# Minibinder mutants against a HIT domain-containing protein

The target is a HIT domain-containing protein from Betaproteobacteria.

Target sequence: MAGNGTPDLRCPLCTGEGGTLLARTRNWHVVLAAEHDYPAFTRVIWNAHVAEMSELGAADRDELMRVVLAVEQTQRAVLAPDKVNLASFGNVVPHLHWHVIPRWRDDRHFPEPVWGRAADGRDVAVEARRAWVAARLPSYLEALVRGVNRLLAPGA

Starting binder sequence: GDEEDDRIDRRYRRRGGRLSPADRRYLQRRLRRLQRENRRLRDFVLRLFQKLSPEEQKKLEKFFEKIFRKQVKILMMILRIARMLSN

Co-folded model of the target and the binder:
């Protein structure tokens, strides 16, 4: 049995979606984050208010990771990034969520995490990469929505 | 609709990324409507996938392609409007 998290009305992931909603099931939802430099920055959010992966039972952990990996695979197939970052922090919002972030060697922060120090002297390359990704966002979203919905058949 | 969104976007860009109060109210209402439409369409797709076998889903592939394209179009409108409202 997954942790039976009680909603916390002060938690922005209990009271809101955490981004632009792409898919929602009983247990999880997937959103596009509003990150200017990273237009395809995607989050997979567990619906119940639990803080840690180990609070989930094995089946729920497997289900959540299948979604995380489906998002990562879609990014690789459609956007061909140099790397995909998978991260689950929760220091500010202790409500289980995974960031899935396509990375390029010419992006704002590479090789640093997107929360780290921005690279100097890359403004032109960064803008070009951001525009390149933004132009492909419709294809990415179509593939992602299709791929995530396909995970749910049969059953969710 | 789309045409008014375009006119507002052009004013927004000419004004250095600022929205008049009237344009802000219009976009806020439009965003709420698009978000509701997105949820309803997504819920419809989810219910259909859960009721159909893989063979049936494949037979309806062109239908699902149209639905997914509509879904993506709505998402792009949401993202465009949200960006203007965030400044």
């Amino acid at each position: 049995m997954a942790g039976n998290g009680t909603p916390d009305l002060r938690c922005p992931l209990c009271t809101g979606e955490g981004g632009t909603l792409l898919a929602r099931t009983r247990n999880w939802h997937v959103v596009l984050a509003a990150e200017h430099d990273y237009p395809a920055f995607t989050r997979v959010i567990w619906n119940a208010h639990v803080a840690e992966m180990s609070e989930l039972g094995a089946a729920d952990r497997d289900e959540l990771m299948r979604v995380v990996l489906a998002v990562e695979q879609t990014q690789r197939a459609v956007l061909a990034p140099d790397k995909v970052n998978l991260a689950s922090f929760g220091n500010v919002v202790p409500h289980l969520h995974w960031h899935v972030i396509p990375r390029w060697r010419d992006d704002r922060h590479f090789p640093e995490p997107v929360w780290g120090r921005a690279a100097d002297g890359r403004d032109v390359a960064v803008e070009a990469r951001r525009a390149w990704v933004a132009a492909r966002l419709p294809s990415y979203l179509e593939a992602l929505v299709r791929g995530v919905n396909r995970l749910l058949a049969p059953g969710a | 609709g789309d045409e008014e969104d375009d006119r507002i976007d052009r004013r927004y860009r000419r004004r250095g990324g600022r929205l008049s109060p009237a344009d802000r109210r219009y976009l806020q209402r439009r965003l709420r409507r698009l978000q509701r439409e997105n949820r309803r369409l997504r819920d419809f797709v989810l219910r259909l996938f859960q009721k159909l076998s893989p063979e049936e889903q494949k037979k309806l592939e062109k239908f699902f392609e149209k639905i997914f394209r509509k879904q993506v179009k709505i998402l792009m409108m949401i993202l465009r409007i949200a960006r203007m409202l965030s400044n």

All structures and binding outcomes here are computed predictions, and none has been measured in an experiment.

1. R69I and I78L both fall in helix 3 of the starting binder, the first reference, where Arg69 grazes target Glu142 and Ile78 grazes target Thr20. Judged against the reference, the mutant's predicted hold on the target is far looser. It cannot be placed reliably on the target, and neither mutation can be blamed alone. Both are dropped.

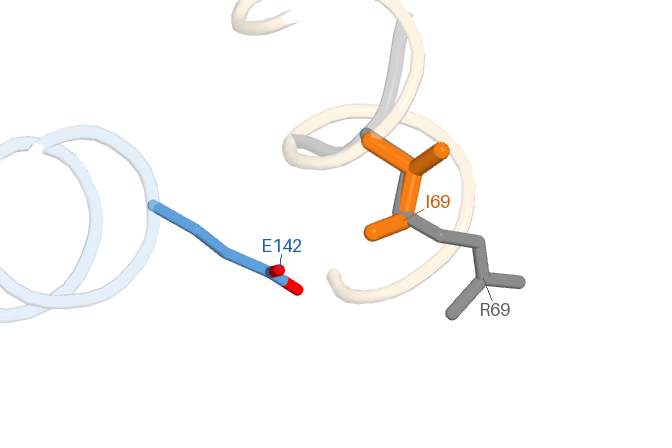
R69I overlaid on the reference pose, with the old side chain in gray, the new one in orange and target Glu142 in blue. These views use one predicted model apiece and draw its polar contacts as dashes; some don't hold up in repeat predictions, and the text doesn't count them.

2. L46I and F49Y alter binder helix 2, where Leu46 rests on target Leu152 and Phe49 on target Asn149 and Ala153. Together they make the modelled interaction far weaker, and neither is kept. No dependable bound arrangement emerges. This patch may tolerate an earlier side-chain branch or an added hydroxyl poorly, but the two effects are not separated.

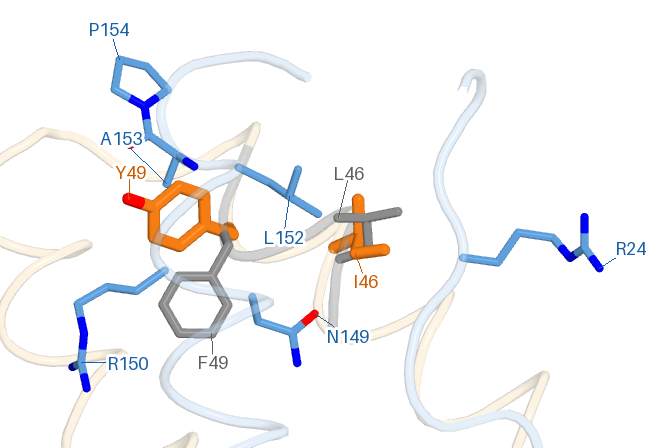
L46I and F49Y overlaid on the reference pose, near target Asn149, Leu152 and Ala153.

3. R39S replaces a helix 2 arginine lying against target Leu21, and F68Y a helix 3 phenylalanine against target Val145 and Arg146. Introducing both is predicted to raise binding, and this mutant becomes the reference. Tyr68 keeps the ring's packing and adds a hydrogen bond to target Asn149. Ser39 has no lasting contact, and binder Glu65 loses its salt bridge to target Arg146. The new hydrogen bond plausibly helps, though R39S may also contribute.

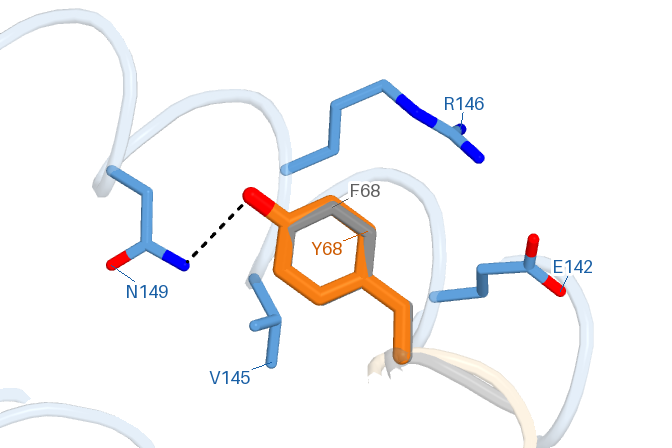
F68Y with target Glu142, Val145, Arg146 and Asn149.

4. I78Y puts an aromatic ring in place of the helix 3 isoleucine that skims target Thr20. The mutation is expected to leave the binder less able to bind, so Ile78 stays. Tyr78 actually sits more fully against Thr20, and the contacts do not explain the loss.

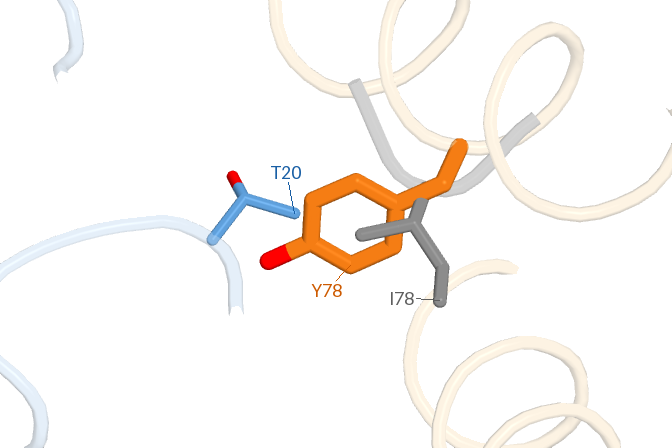
I78Y beside target Thr20.

5. L75V and M76Y change neighbours in helix 3, where Leu75 meets target Leu22 and Met76 meets target Leu137 and Pro138. The mutant's computed hold is much looser than the reference's, and both mutations are discarded. Its position on the target is uncertain. Valine may be too short for this nonpolar surface, or tyrosine too bulky to replace a flexible methionine.

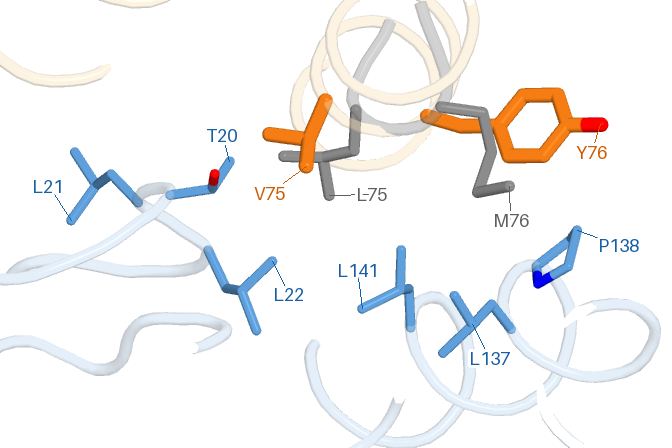
L75V and M76Y with target Leu22, Leu137, Pro138 and Leu141.

6. E65Q and A82Q add amides to helix 3, where Glu65 lightly touches target Glu142 and Arg146 and Ala82 has no consistent partner. Relative to the reference, they make the predicted interaction stronger, and both are carried forward. Gln82 forms a hydrogen bond to target Thr20, while Gln65 only brushes Glu142. The gain could come from that bond, from removing a negative charge near Glu142, or from both.

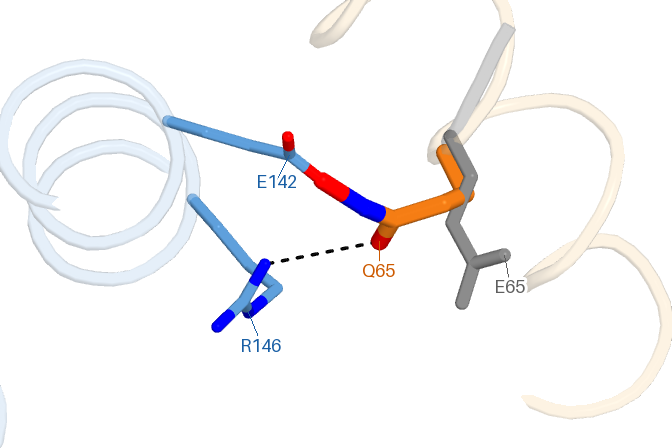
E65Q with target Glu142 and Arg146.

7. Q71G removes a helix 3 side chain that just reaches target Val145. Introducing it is predicted to lower binding, so Gln71 is retained. Gly71 makes no stable contact, and the interface shifts: helix 2 gains hydrogen bonds to target Arg24 and the backbone of Leu21 and Leu22, while binder Arg42 and Leu79 lose their packing against target Ala23 and Thr20, respectively. Glycine may loosen the helix as well as remove a contact.

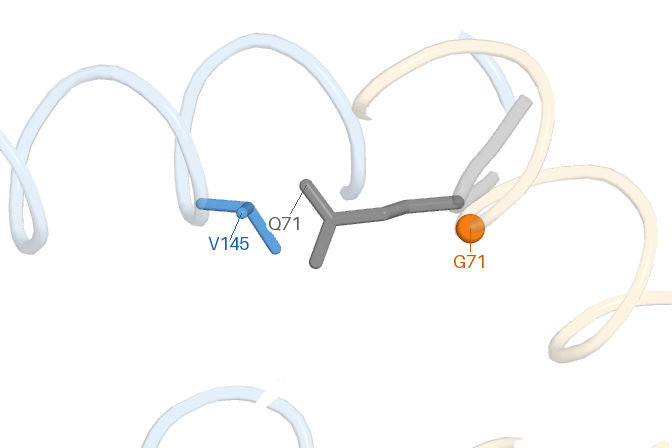
Q71G beside target Val145.

8. I78T places a smaller, polar residue in helix 3, where Ile78 has only a glancing contact with target Thr20. The mutant is modelled as less able to bind and is set aside. Thr78 touches Thr20 just as lightly, so the contacts offer no explanation. Since tyrosine also does worse here, isoleucine may suit the binder's own packing.

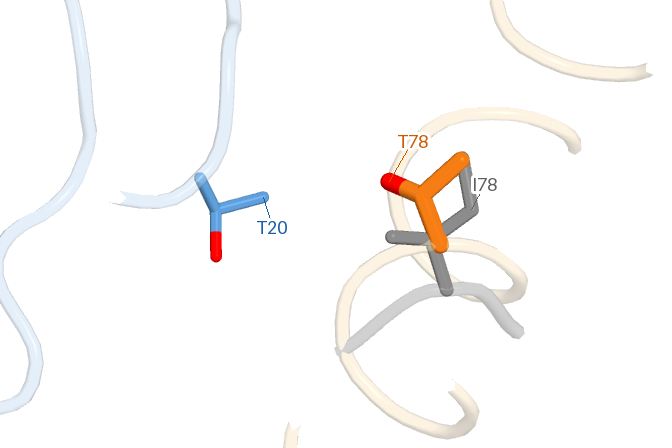
I78T beside target Thr20.

9. E61R reverses the charge of a helix 3 glutamate at the edge of target Arg150. Against the reference, the predicted hold is far looser, and Glu61 stays. Arg61 finds no steady partner on the target. A likely reason is that target Arg146 and Arg150 make this area positive, attracting glutamate and repelling arginine.

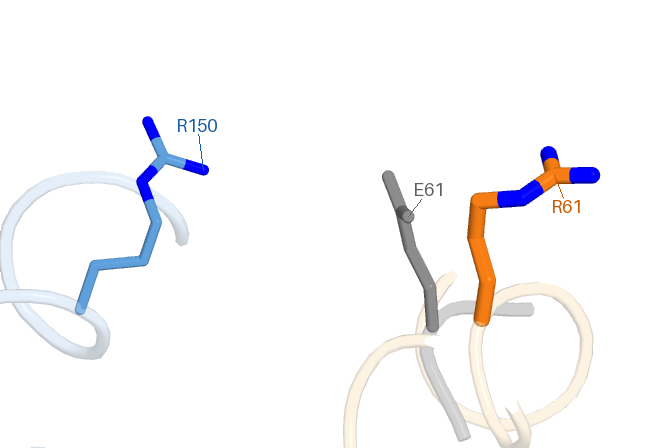
E61R beside target Arg150.

10. V72W enlarges a helix 3 residue nestled among target Pro138, Leu141 and Glu142. It makes the computed interaction much weaker and is not kept. The mutant has no reliable placement on the target, probably because tryptophan's double ring cannot fit the space that valine fills.

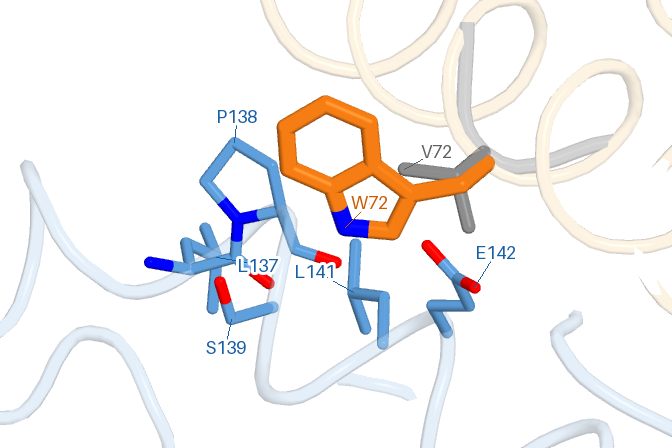
V72W overlaid on the reference pose, near target Pro138, Leu141 and Glu142.

11. F49Q replaces the helix 2 ring lying on target Asn149 and Ala153, and Q71M the helix 3 glutamine that brushes target Val145. Introducing the pair is expected to lower binding sharply, and the reference stands. The new contacts cannot be assigned with confidence. Losing the ring's packing is a plausible cause, but Gln71 is also sensitive to replacement, so either mutation could be responsible.

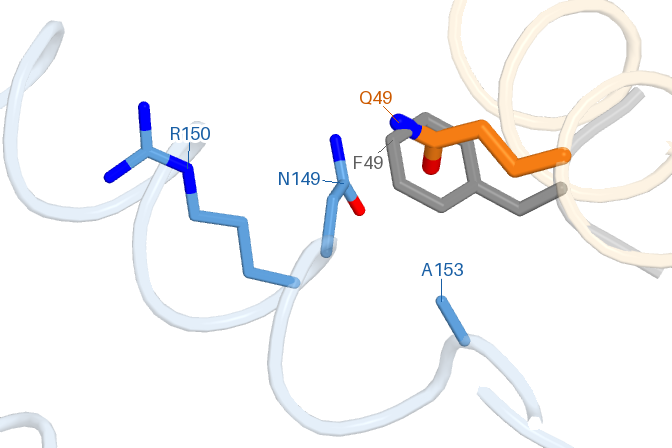
F49Q overlaid on the reference pose, near target Asn149, Arg150 and Ala153.

12. V72T swaps a methyl for a hydroxyl where helix 3 meets target Pro138, Leu141 and Glu142. It is predicted to leave the binder less able to bind, so Val72 remains. Thr72 still lies against Pro138 and Glu142 but no longer against Leu141. Taken with V72W, this suggests that the site needs a side chain both compact and nonpolar.

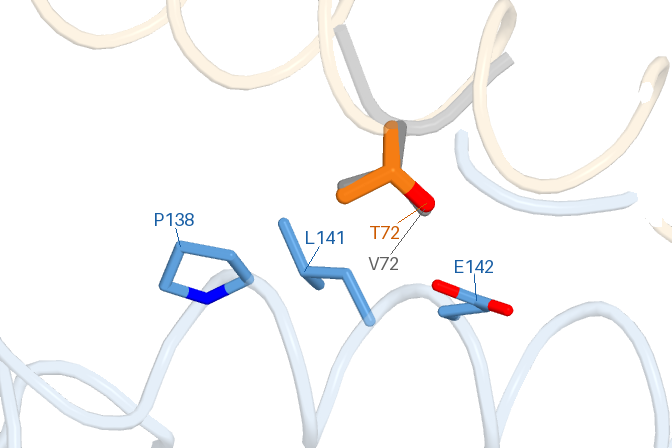
V72T with target Pro138, Leu141 and Glu142.

13. Y68M exchanges the helix 3 ring resting on target Val145 and Arg146 for a flexible chain. The mutant's modelled hold is far looser than the reference's, and Tyr68 is kept. Met68 reaches the same residues, so the contacts alone do not account for the drop. A flat, rigid ring may cover them better, and methionine has no hydroxyl to offer target Asn149.

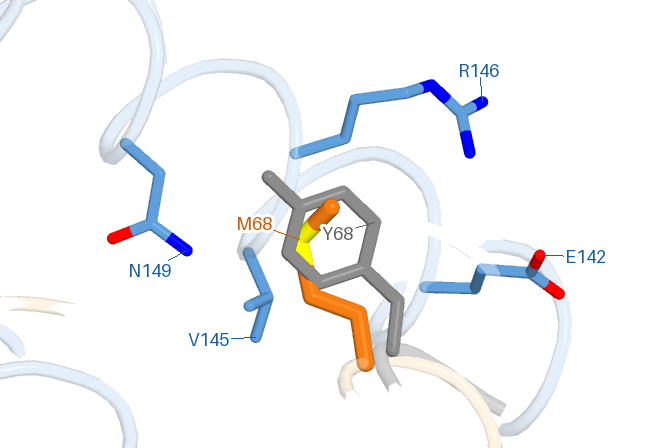
Y68M with target Glu142, Val145, Arg146 and Asn149.

14. R42I puts a branched, nonpolar residue in helix 2, where Arg42 lies across target Leu21 and Ala23. It makes the predicted interaction far stronger, and the mutant becomes the reference. Ile42 keeps those partners and adds target Leu22. Nearby, binder Asn38 hydrogen-bonds to the backbone of target Leu21, binder Asp43 forms a salt bridge with target Arg24, and binder Leu46 reaches target Thr25. Isoleucine probably matches this nonpolar stretch of strand better, and removing a positive charge near Arg24 may help the helix settle.

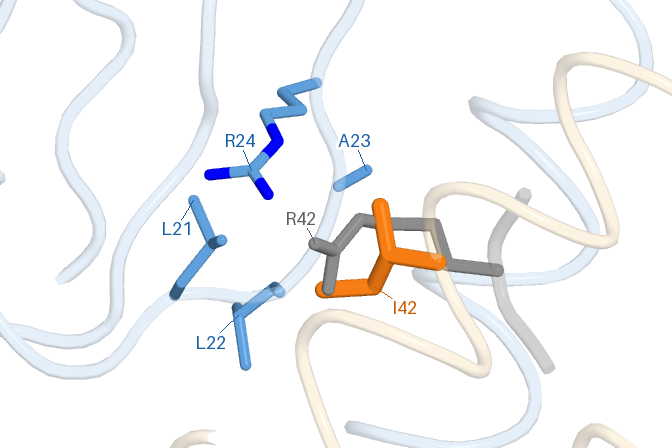
R42I with target Leu21, Leu22, Ala23 and Arg24.

15. Q71Y replaces a helix 3 glutamine that, in this reference, rests on target Val145 and hydrogen-bonds to the backbone of target Leu22. Introducing it is predicted to lower binding greatly, and it is dropped. Tyr71 keeps both contacts and also packs against Leu22, while binder Ser39 gains a hydrogen bond to target Arg24. However, binder Phe49 and Tyr68 lose their packing against target Leu152 and Asn149, respectively, and binder Glu61 loses a salt bridge to target Arg146. The larger ring may lever the binder away from the target helix.

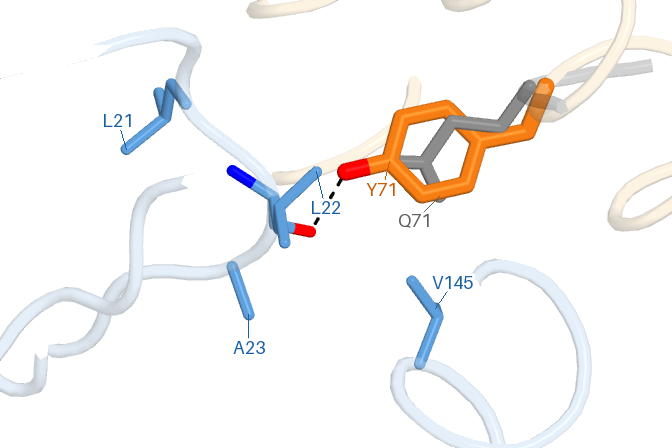
Q71Y with target Leu21, Leu22, Ala23 and Val145.

The best design overall is mutant 14, which carries R39S, R42I, E65Q, F68Y and A82Q and is predicted to bind far better than the starting binder.

Final sequence: GDEEDDRIDRRYRRRGGRLSPADRRYLQRRLRRLQRENSRLIDFVLRLFQKLSPEEQKKLEKFFQKIYRKQVKILMMILRIQRMLSN

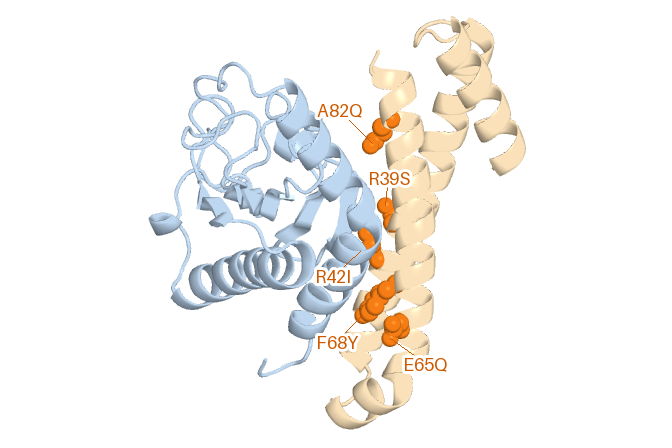
The whole final complex, with the target in pale blue, the binder in pale orange and side chains that differ from the start as orange spheres.

The predictions favor a binder that covers both the target strand from Thr20 to Arg24 and the helical face from Pro138 to Leu152. Along the strand, they favor nonpolar side chains at binder Ile42, Leu75 and Leu79, with the clearest evidence for Ile42. Hydrogen bonds from binder Asn38 and Gln82 and a salt bridge from Asp43 flank these, though none is tested alone. Against the helix, the preferred binder residues are a compact, nonpolar Val72, an aromatic Tyr68 and an acidic Glu61 facing the target's arginines, with Gln71 spanning helix and strand. Binder Leu46, Phe49, Arg69, Leu75 and Met76 also appear worth keeping, on the evidence of paired mutations only.

The predictions disfavor bulky rings at binder positions 71 and 72, glycine at 71, threonine at 72, a positive charge at 61, loss of the ring at 68, and tyrosine or threonine at 78. Extra contact at one position is not enough when it costs contacts across the rest of the interface.